# A minibinder against bacterial purine nucleoside phosphorylase

Target, bacterial purine nucleoside phosphorylase: MRSGCQAQFTNQIQPRHPSTRPSPLHSPSLYSQRVAPVLQIAALNDHALIHGFSTMELGSVGLTHAKNPEAVRDARRRFAAALNLDPDTLTVAGAVHGEQVARVDEPTDSIEGVDALITDRPGIALFATYADCYPIVLWDPKHRAAGLVHAGWRGTEAHVATAALAEMAKQFGTKPEDVKAGIGPGICGNCYEVGADVAERFDQTFVKHSTGDRYQLDLAAANTAQLNAAGVRDVFNLDLCTKETEALPSHRRDHDGRRFGAIVALR

Starting binder: VDFDDLSSFSARIVLEILEDPELKEKFKEILKERGFDVEKMKVVQTDDYVVVTVERPTKDGESYPIALVFKPKRRRR

Structure prediction before any mutation:
Amino acid sequence: MRSGCQAQFTNQIQPRHPSTRPSPLHSPSLYSQRVAPVLQIAALNDHALIHGFSTMELGSVGLTHAKNPEAVRDARRRFAAALNLDPDTLTVAGAVHGEQVARVDEPTDSIEGVDALITDRPGIALFATYADCYPIVLWDPKHRAAGLVHAGWRGTEAHVATAALAEMAKQFGTKPEDVKAGIGPGICGNCYEVGADVAERFDQTFVKHSTGDRYQLDLAAANTAQLNAAGVRDVFNLDLCTKETEALPSHRRDHDGRRFGAIVALR
Amino acid sequence: VDFDDLSSFSARIVLEILEDPELKEKFKEILKERGFDVEKMKVVQTDDYVVVTVERPTKDGESYPIALVFKPKRRRR
């Protein structure tokens, strides 16, 4: 992570092979500049929707196995404050890499065993933590309903984003054609190496062979395709790789339990 | 350009707006209406992205930088 021996103007840690896809986020200007404490997908900006992704400028927001839980709680409070939200309204998805969806009608500390939260109520901040798995924001401006999804490879194989959309349709009348979806930071296809047993579970258009029995898996592309197939036309991908971005926690890079967060709330 | 809908703003459109002083002021006013303080607005351009960083004042009188990420419009759909 850190270079300690060289007086250099850059702190690039990893040389990379050229990508077969354009990667707009490996520009030196983004890696060499101070990252804001909160990121937003501009296309989702709406006076009725609050969303954001935290960075390490706020510190880790992951409580599980935290060595300093109070620092994590402080980071969560500052994340909520940066979005003008009451931190007592955070409702945490207790993600298990599945496809279970919970509707939230009132602030609840946490809901275990779910990988997506949905609501049509203001005064609730849907919240989950991430390091490489994808946060997906679902915004229905017609019904003023929103969802937050946690999508790793297991949840993506199980179609967790589509399950969240189906529950929004059932509970709120959401039509996928009216949804704006945002895909936040996560581990990109060039960095996400998996074994053959994982790779064979996905359409091979999302998979590239690396070396030996290792493959690269593009979860952002897989989730985009699932959302499009469900009828979502507007999918806005941040295309910010956690493993390649030092200001974002990455389990694959760091193995240290740090997490960034995603918040989704209604005004 | 429709200033009421940020989802219509590609990275290229934002760059064109920022080069025209009149359009730049309209863009700043939209950000102010969305609750941002634009006095210290910063723009970072990459190959395919524009990142506009603005301040978000909070209830306690503090201010947090927020990075708004604008992407190119994709021709596939």

All structures and binding outcomes here are predictions from modelled interfaces, not measurements.

## The flanking loops and helix

The first candidate applies p.Phe36Glu + p.Arg56Val to the starting binder, which is the reference until bettered. Binder loop residue Phe36 grazes target Gln40 and Asn45, while Arg56, on the second strand, lies near the like-charged target Arg267. This variant is expected to show far weaker binding than the reference. Glu36 has no steady partner, and Val56 only brushes target Ala82 and Asn84. Trading an aromatic ring for a carboxylate may cost more than relieving the repulsion gains.

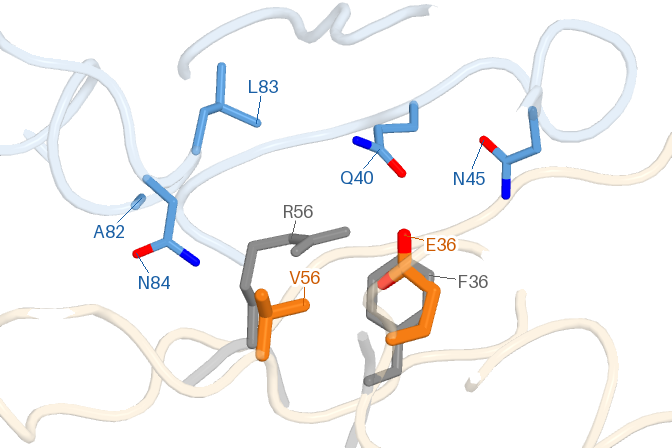
The p.Phe36Glu + p.Arg56Val sites, with old side chains gray, new ones orange, and target residues including Gln40, Asn45, Ala82 and Asn84 blue. In every panel, a dashed line is a polar contact in that particular model; the text counts only contacts that most of the models share.

In p.Arg34Ser + p.Lys59Thr, the binder's helical Arg34 starts out hydrogen-bonded to target Asn45, and its Lys59 backbone to target Asn84. According to the prediction, the variant binds about as well as the reference. Both new residues merely skim those partners, and binder Asp5 loses its salt bridge to target Lys180. These polar links appear dispensable here, perhaps because water can replace them.

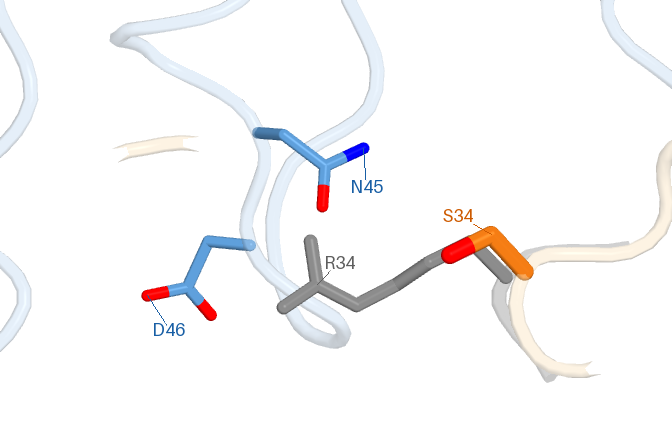
The p.Arg34Ser site with target Asn45 and Asp46.

## The paired strand and its neighbours

The replacements p.Leu6Ile + p.Phe70Tyr alter a loop leucine resting on target Asn45 and a third-strand ring lying against target Ala42. The binder carrying them is predicted to underperform the reference. Tyr70 keeps its contact, but Ile6 has no steady one, and the binder shifts. Branching close to the backbone may suit position 6 poorly.

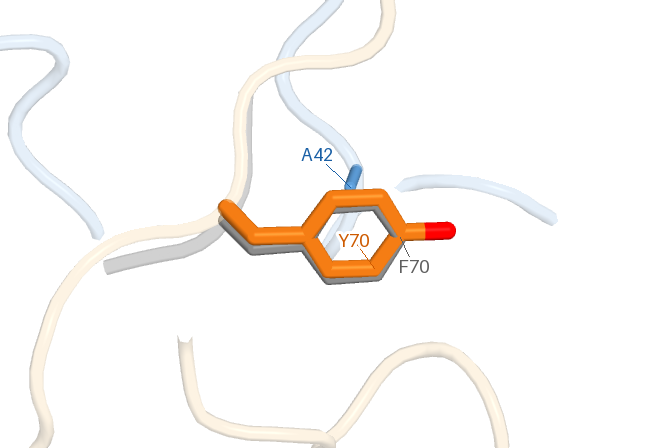
The p.Phe70Tyr site with target Ala42.

Next comes p.Thr46Met + p.Pro65Leu + p.Val69Met. Binder Thr46 grazes target Pro24, Pro65 sits against target Pro37, and Val69 meets target Leu238 while pairing its backbone with target Gln40 and Ala42. The predicted binding outlook is negative. Met69 preserves the valine's contacts, Leu65 moves to target Ala36, and Met46 finds no steady partner. Binder Tyr49 loses its hydrogen bond to target Leu238, a possible cost of the shifted pose.

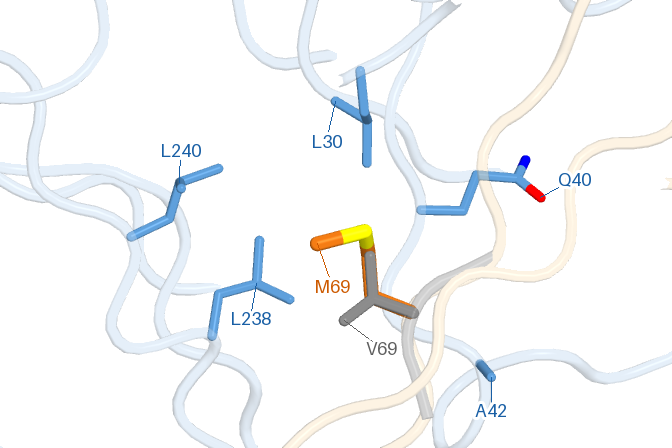
The p.Val69Met site with target Gln40, Ala42 and Leu238.

The candidate p.Asp5Lys + p.Val44Ser + p.Ala67Pro changes the aspartate bridging to target Lys180, a first-strand valine without steady contact, and an alanine whose backbone pairs with target Val38 and Gln40. When these replacements enter the reference, predicted binding declines sharply. No reliable bound arrangement emerges. Proline lacks the amide hydrogen needed for strand pairing, and Lys5 may repel target Lys180; either could contribute.

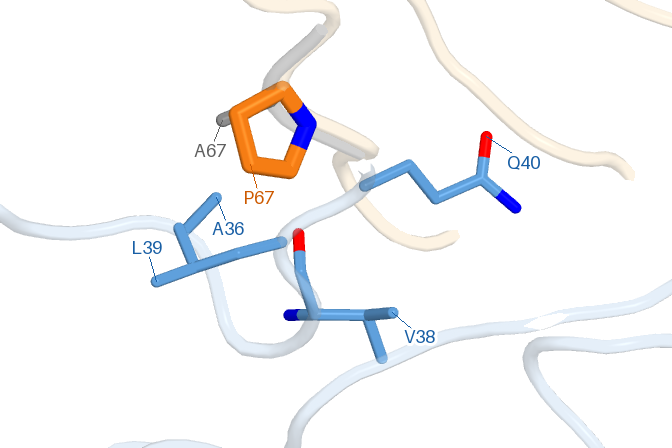
The p.Ala67Pro variant laid onto the earlier pose, with target Val38, Leu39 and Gln40.

With p.Pro65Lys + p.Ala67His, it is the proline against target Pro37 and the same paired alanine that are evaluated. The result is expected to be a far looser binder than the reference. Again the binder cannot be placed with confidence, suggesting that larger polar side chains fit this stretch poorly in combination.

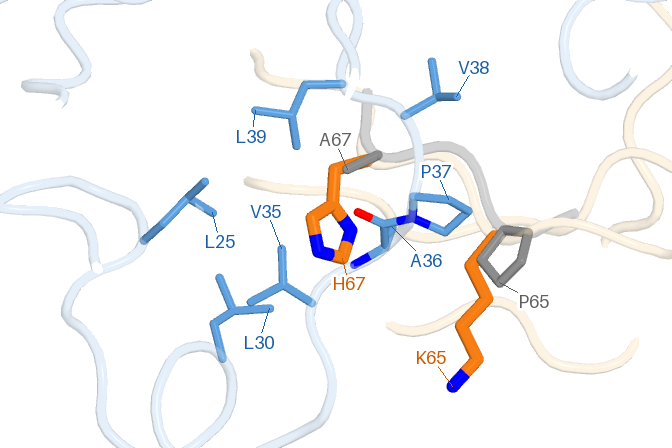
The p.Pro65Lys + p.Ala67His sites with target Val35 through Leu39.

In p.Ser7Thr + p.Tyr64Pro, the original loop serine touches target Ala43 and hydrogen-bonds to target Lys180, while the tyrosine spans target Pro37 and Ala82. The variant is predicted to show weaker binding than the reference. Thr7 keeps the Lys180 bond, bonds to the Ala43 backbone and reaches target Phe236, but Pro64 retains only Ala82. Losing the broad ring and constraining the strand may outweigh those additions.

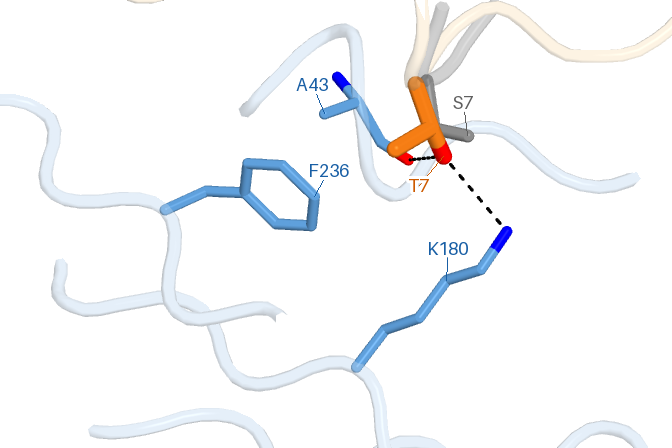
The p.Ser7Thr site with target Ala43, Lys180 and Phe236.

## The wider sheet and its loops

The set p.Arg34Gln + p.Tyr49Val + p.Tyr64Leu revisits binder Arg34 and Tyr64, partners of target Asn45 and of target Pro37 and Ala82, respectively. Binder Tyr49 touches target Pro24 and bonds to the target Leu238 backbone. According to the prediction, this variant binds worse than the reference. Gln34 still bonds to Asn45, though not to its backbone, Val49 meets target Leu30, and Leu64 keeps only Ala82. The smaller aliphatic groups probably cover less surface than the tyrosines.

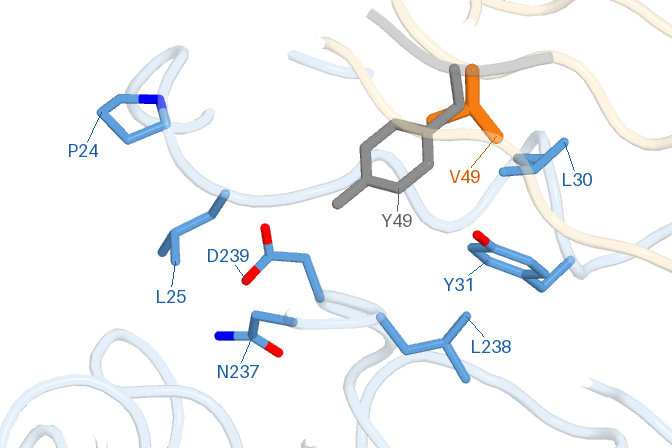
The p.Tyr49Val site with target Pro24, Leu30 and Leu238.

The pair p.Gln45Leu + p.Asp48Ser affects first-strand and loop positions without steady target contacts. This binder is predicted to underperform the reference. Neither new residue engages the target, and although binder Lys59 loses its backbone bond to target Asn84, the contacts do not clearly explain the result.

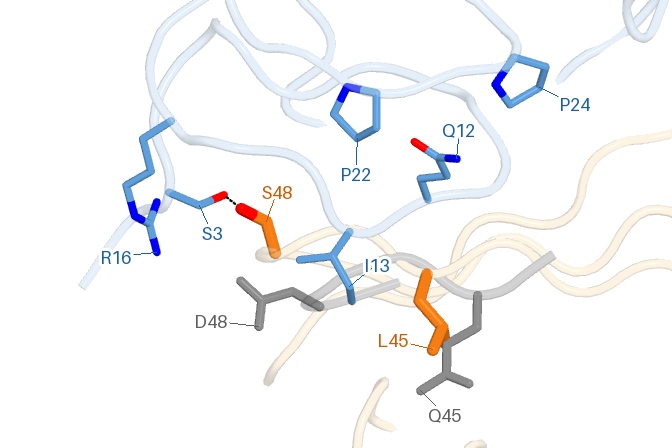
The p.Gln45Leu + p.Asp48Ser sites with target Arg16, Pro22 and Pro24.

In p.Val44Glu + p.Arg56Asn, the binder's unengaged valine changes alongside the arginine near target Arg267. The predicted binding outlook is positive, and both replacements pass into the new reference. Asn56 hydrogen-bonds to the target Ala82 backbone, while Glu44 stays unengaged. As the pose shifts, binder Asp47 gains a salt bridge to target Arg21. Exchanging repulsion for a hydrogen bond, which a valine side chain cannot offer, plausibly helps, although neither replacement is tested alone.

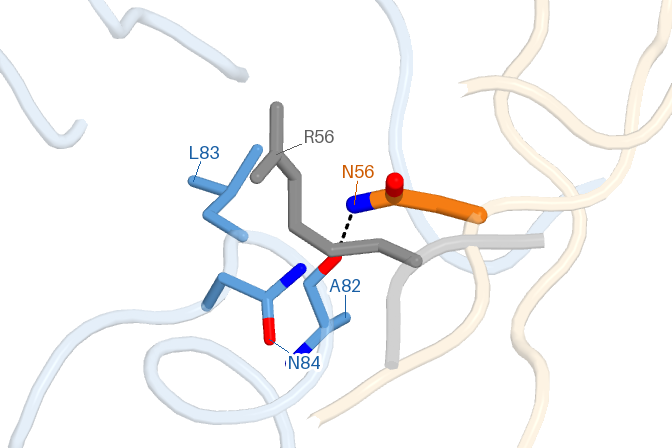
The p.Arg56Asn site with target Ala82, Leu83 and Asn84.

The candidate p.Phe36Leu + p.Arg76Glu alters loop residues with faint contacts: the phenylalanine with target Gln40 and Asn45, the arginine with target Asn237 and Asp239. When both are introduced, predicted binding declines. Neither new residue holds a contact, and binder Asp47 loses its salt bridge. Target Asp239 may repel Glu76, or Phe36 may support the binder's own fold.

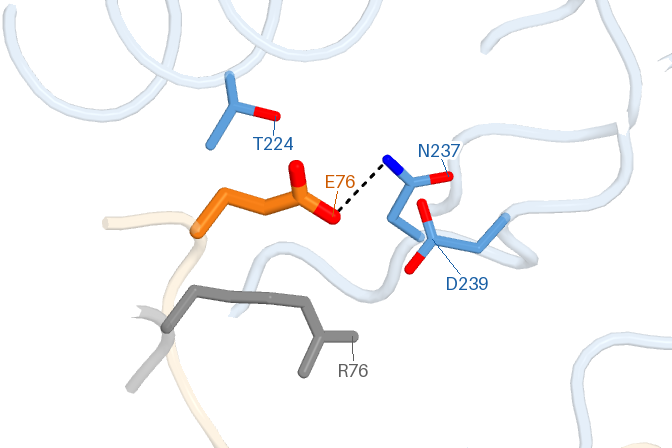
The p.Arg76Glu site with target Asn237 and Asp239, the old binder laid onto the new pose.

## The amino-terminal loop and third-strand side chains

Under evaluation next is p.Leu6Phe + p.Val69Ile, replacing the leucine on target Asn45 and the backbone-paired valine on target Leu238. The result is modelled as a tighter binder and becomes the reference. Phe6 spreads across target Ala42, Ala43 and Asn45, while Ile69 keeps the valine's contacts and adds target Leu39. Fuller nonpolar packing around an intact strand pairing is the likely reason, though the credit cannot be divided.

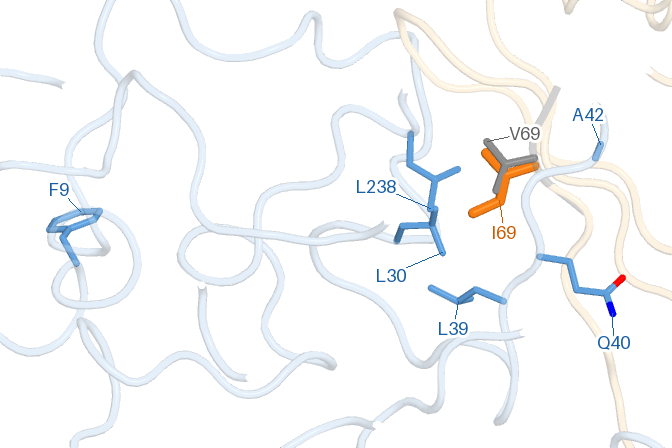
The p.Val69Ile site with target Leu39, Gln40, Ala42 and Leu238.

Of the residues replaced in p.Gln45Glu + p.Pro65Arg + p.Pro72Tyr, only Pro65 has a steady partner, target Pro37. The variant is expected to show stronger binding than the reference, and all three replacements are carried forward. Arg65 lies along target Ala36 and Pro37 and hydrogen-bonds to the backbones of target Arg34 and Val35, despite that arginine's like charge. Its reach may help, but indirect effects of the unengaged Glu45 and Tyr72 remain possible.

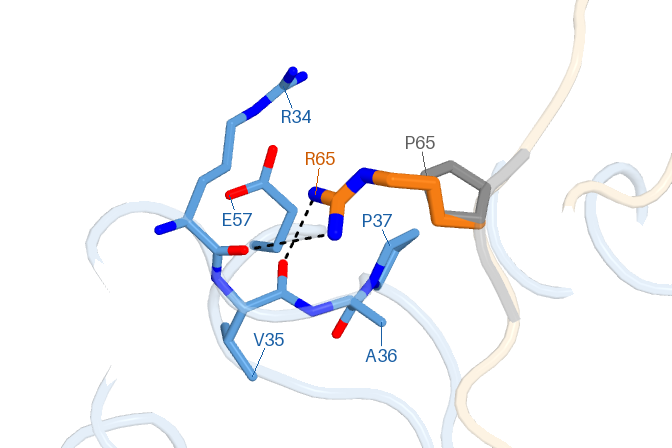
The p.Pro65Arg site with target Arg34 through Pro37.

The pair p.Phe6Val + p.Glu44Tyr replaces the ring covering target Ala42, Ala43 and Asn45, and a glutamate now grazing target Leu30. According to the prediction, it binds worse than the reference. Tyr44 reaches target Val35, but Val6 has no steady contact, and neighbouring Asp5 and Ser7 release target Lys180 and Phe236, respectively. Like isoleucine, valine seems unable to seat this loop.

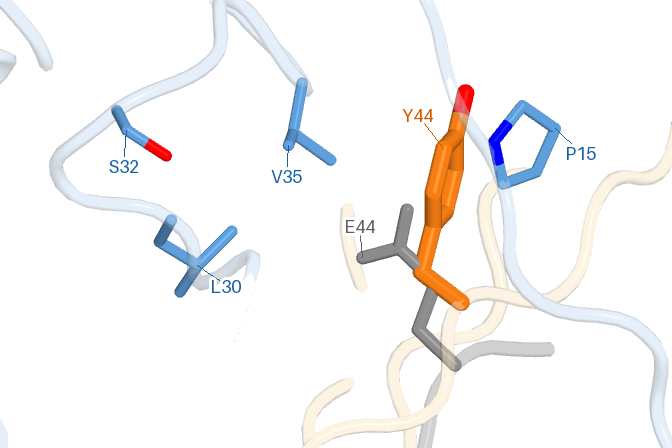
The p.Glu44Tyr site with target Leu30 and Val35.

In p.Tyr49Ser + p.Arg65Pro, the tyrosine by now only brushes target Leu238 and Leu240, while the arginine engages target Arg34 through Pro37. The binder carrying both is predicted to roughly match the reference, which is retained. Ser49 has no steady contact, and Pro65 rests on target Pro37 alone. The arginine's hydrogen bonds therefore seem inessential, unless Ser49 offsets their loss.

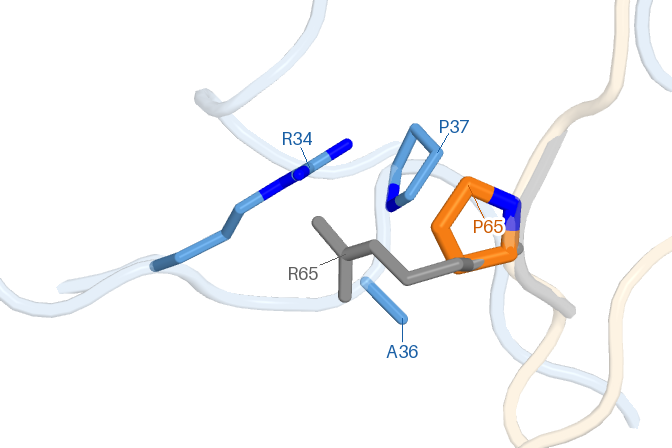
The p.Arg65Pro site with target Arg34, Ala36 and Pro37, the old binder laid onto the new pose.

The candidate p.Arg65Asn + p.Ala67Lys changes that same arginine and the alanine paired with target Val38 and Gln40. The predicted binding outlook is strongly negative. Lys67 keeps the backbone pairing and meets target Leu39, but Asn65 only skims target Ala36 through Val38. Poorer packing at 65 and a charge beside a nonpolar leucine may both contribute.

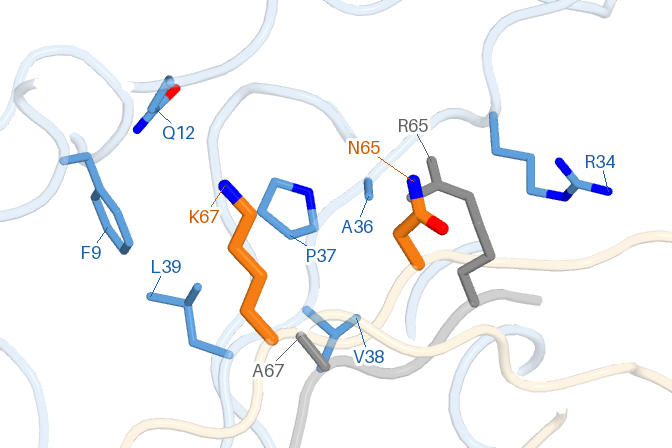
The p.Arg65Asn + p.Ala67Lys sites with target Ala36 through Leu39.

## The assembled interface

The best design carries p.Leu6Phe + p.Val44Glu + p.Gln45Glu + p.Arg56Asn + p.Pro65Arg + p.Val69Ile + p.Pro72Tyr. Its interface is confidently modelled, and it is predicted to bind far better than the starting binder.

Final sequence: VDFDDFSSFSARIVLEILEDPELKEKFKEILKERGFDVEKMKVEETDDYVVVTVENPTKDGESYRIALIFKYKRRRR

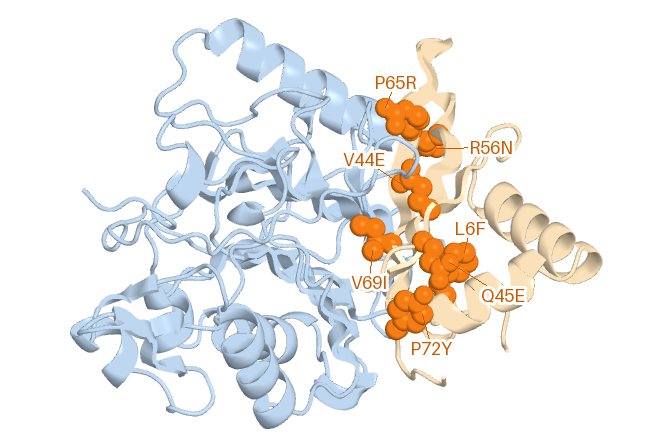
The final complex, with the target pale blue, the binder pale orange and side chains differing from the start as orange spheres.

The predictions favor a binder strand whose positions 67 and 69 pair with the backbone of target Val38, Gln40 and Ala42. Along it, they prefer aromatic Tyr64, arginine or proline at 65 against target Pro37, small Ala67, and nonpolar Ile69 against target Leu39 and Leu238. On the flanks, they favor an aromatic ring at binder position 6 and a neutral hydrogen-bond donor at 56.

Because replacements always come in groups, the cautions are inferences. The predictions argue against proline or bulky polar residues at binder position 67, valine or isoleucine at 6, and removing the rings at 36 and 64.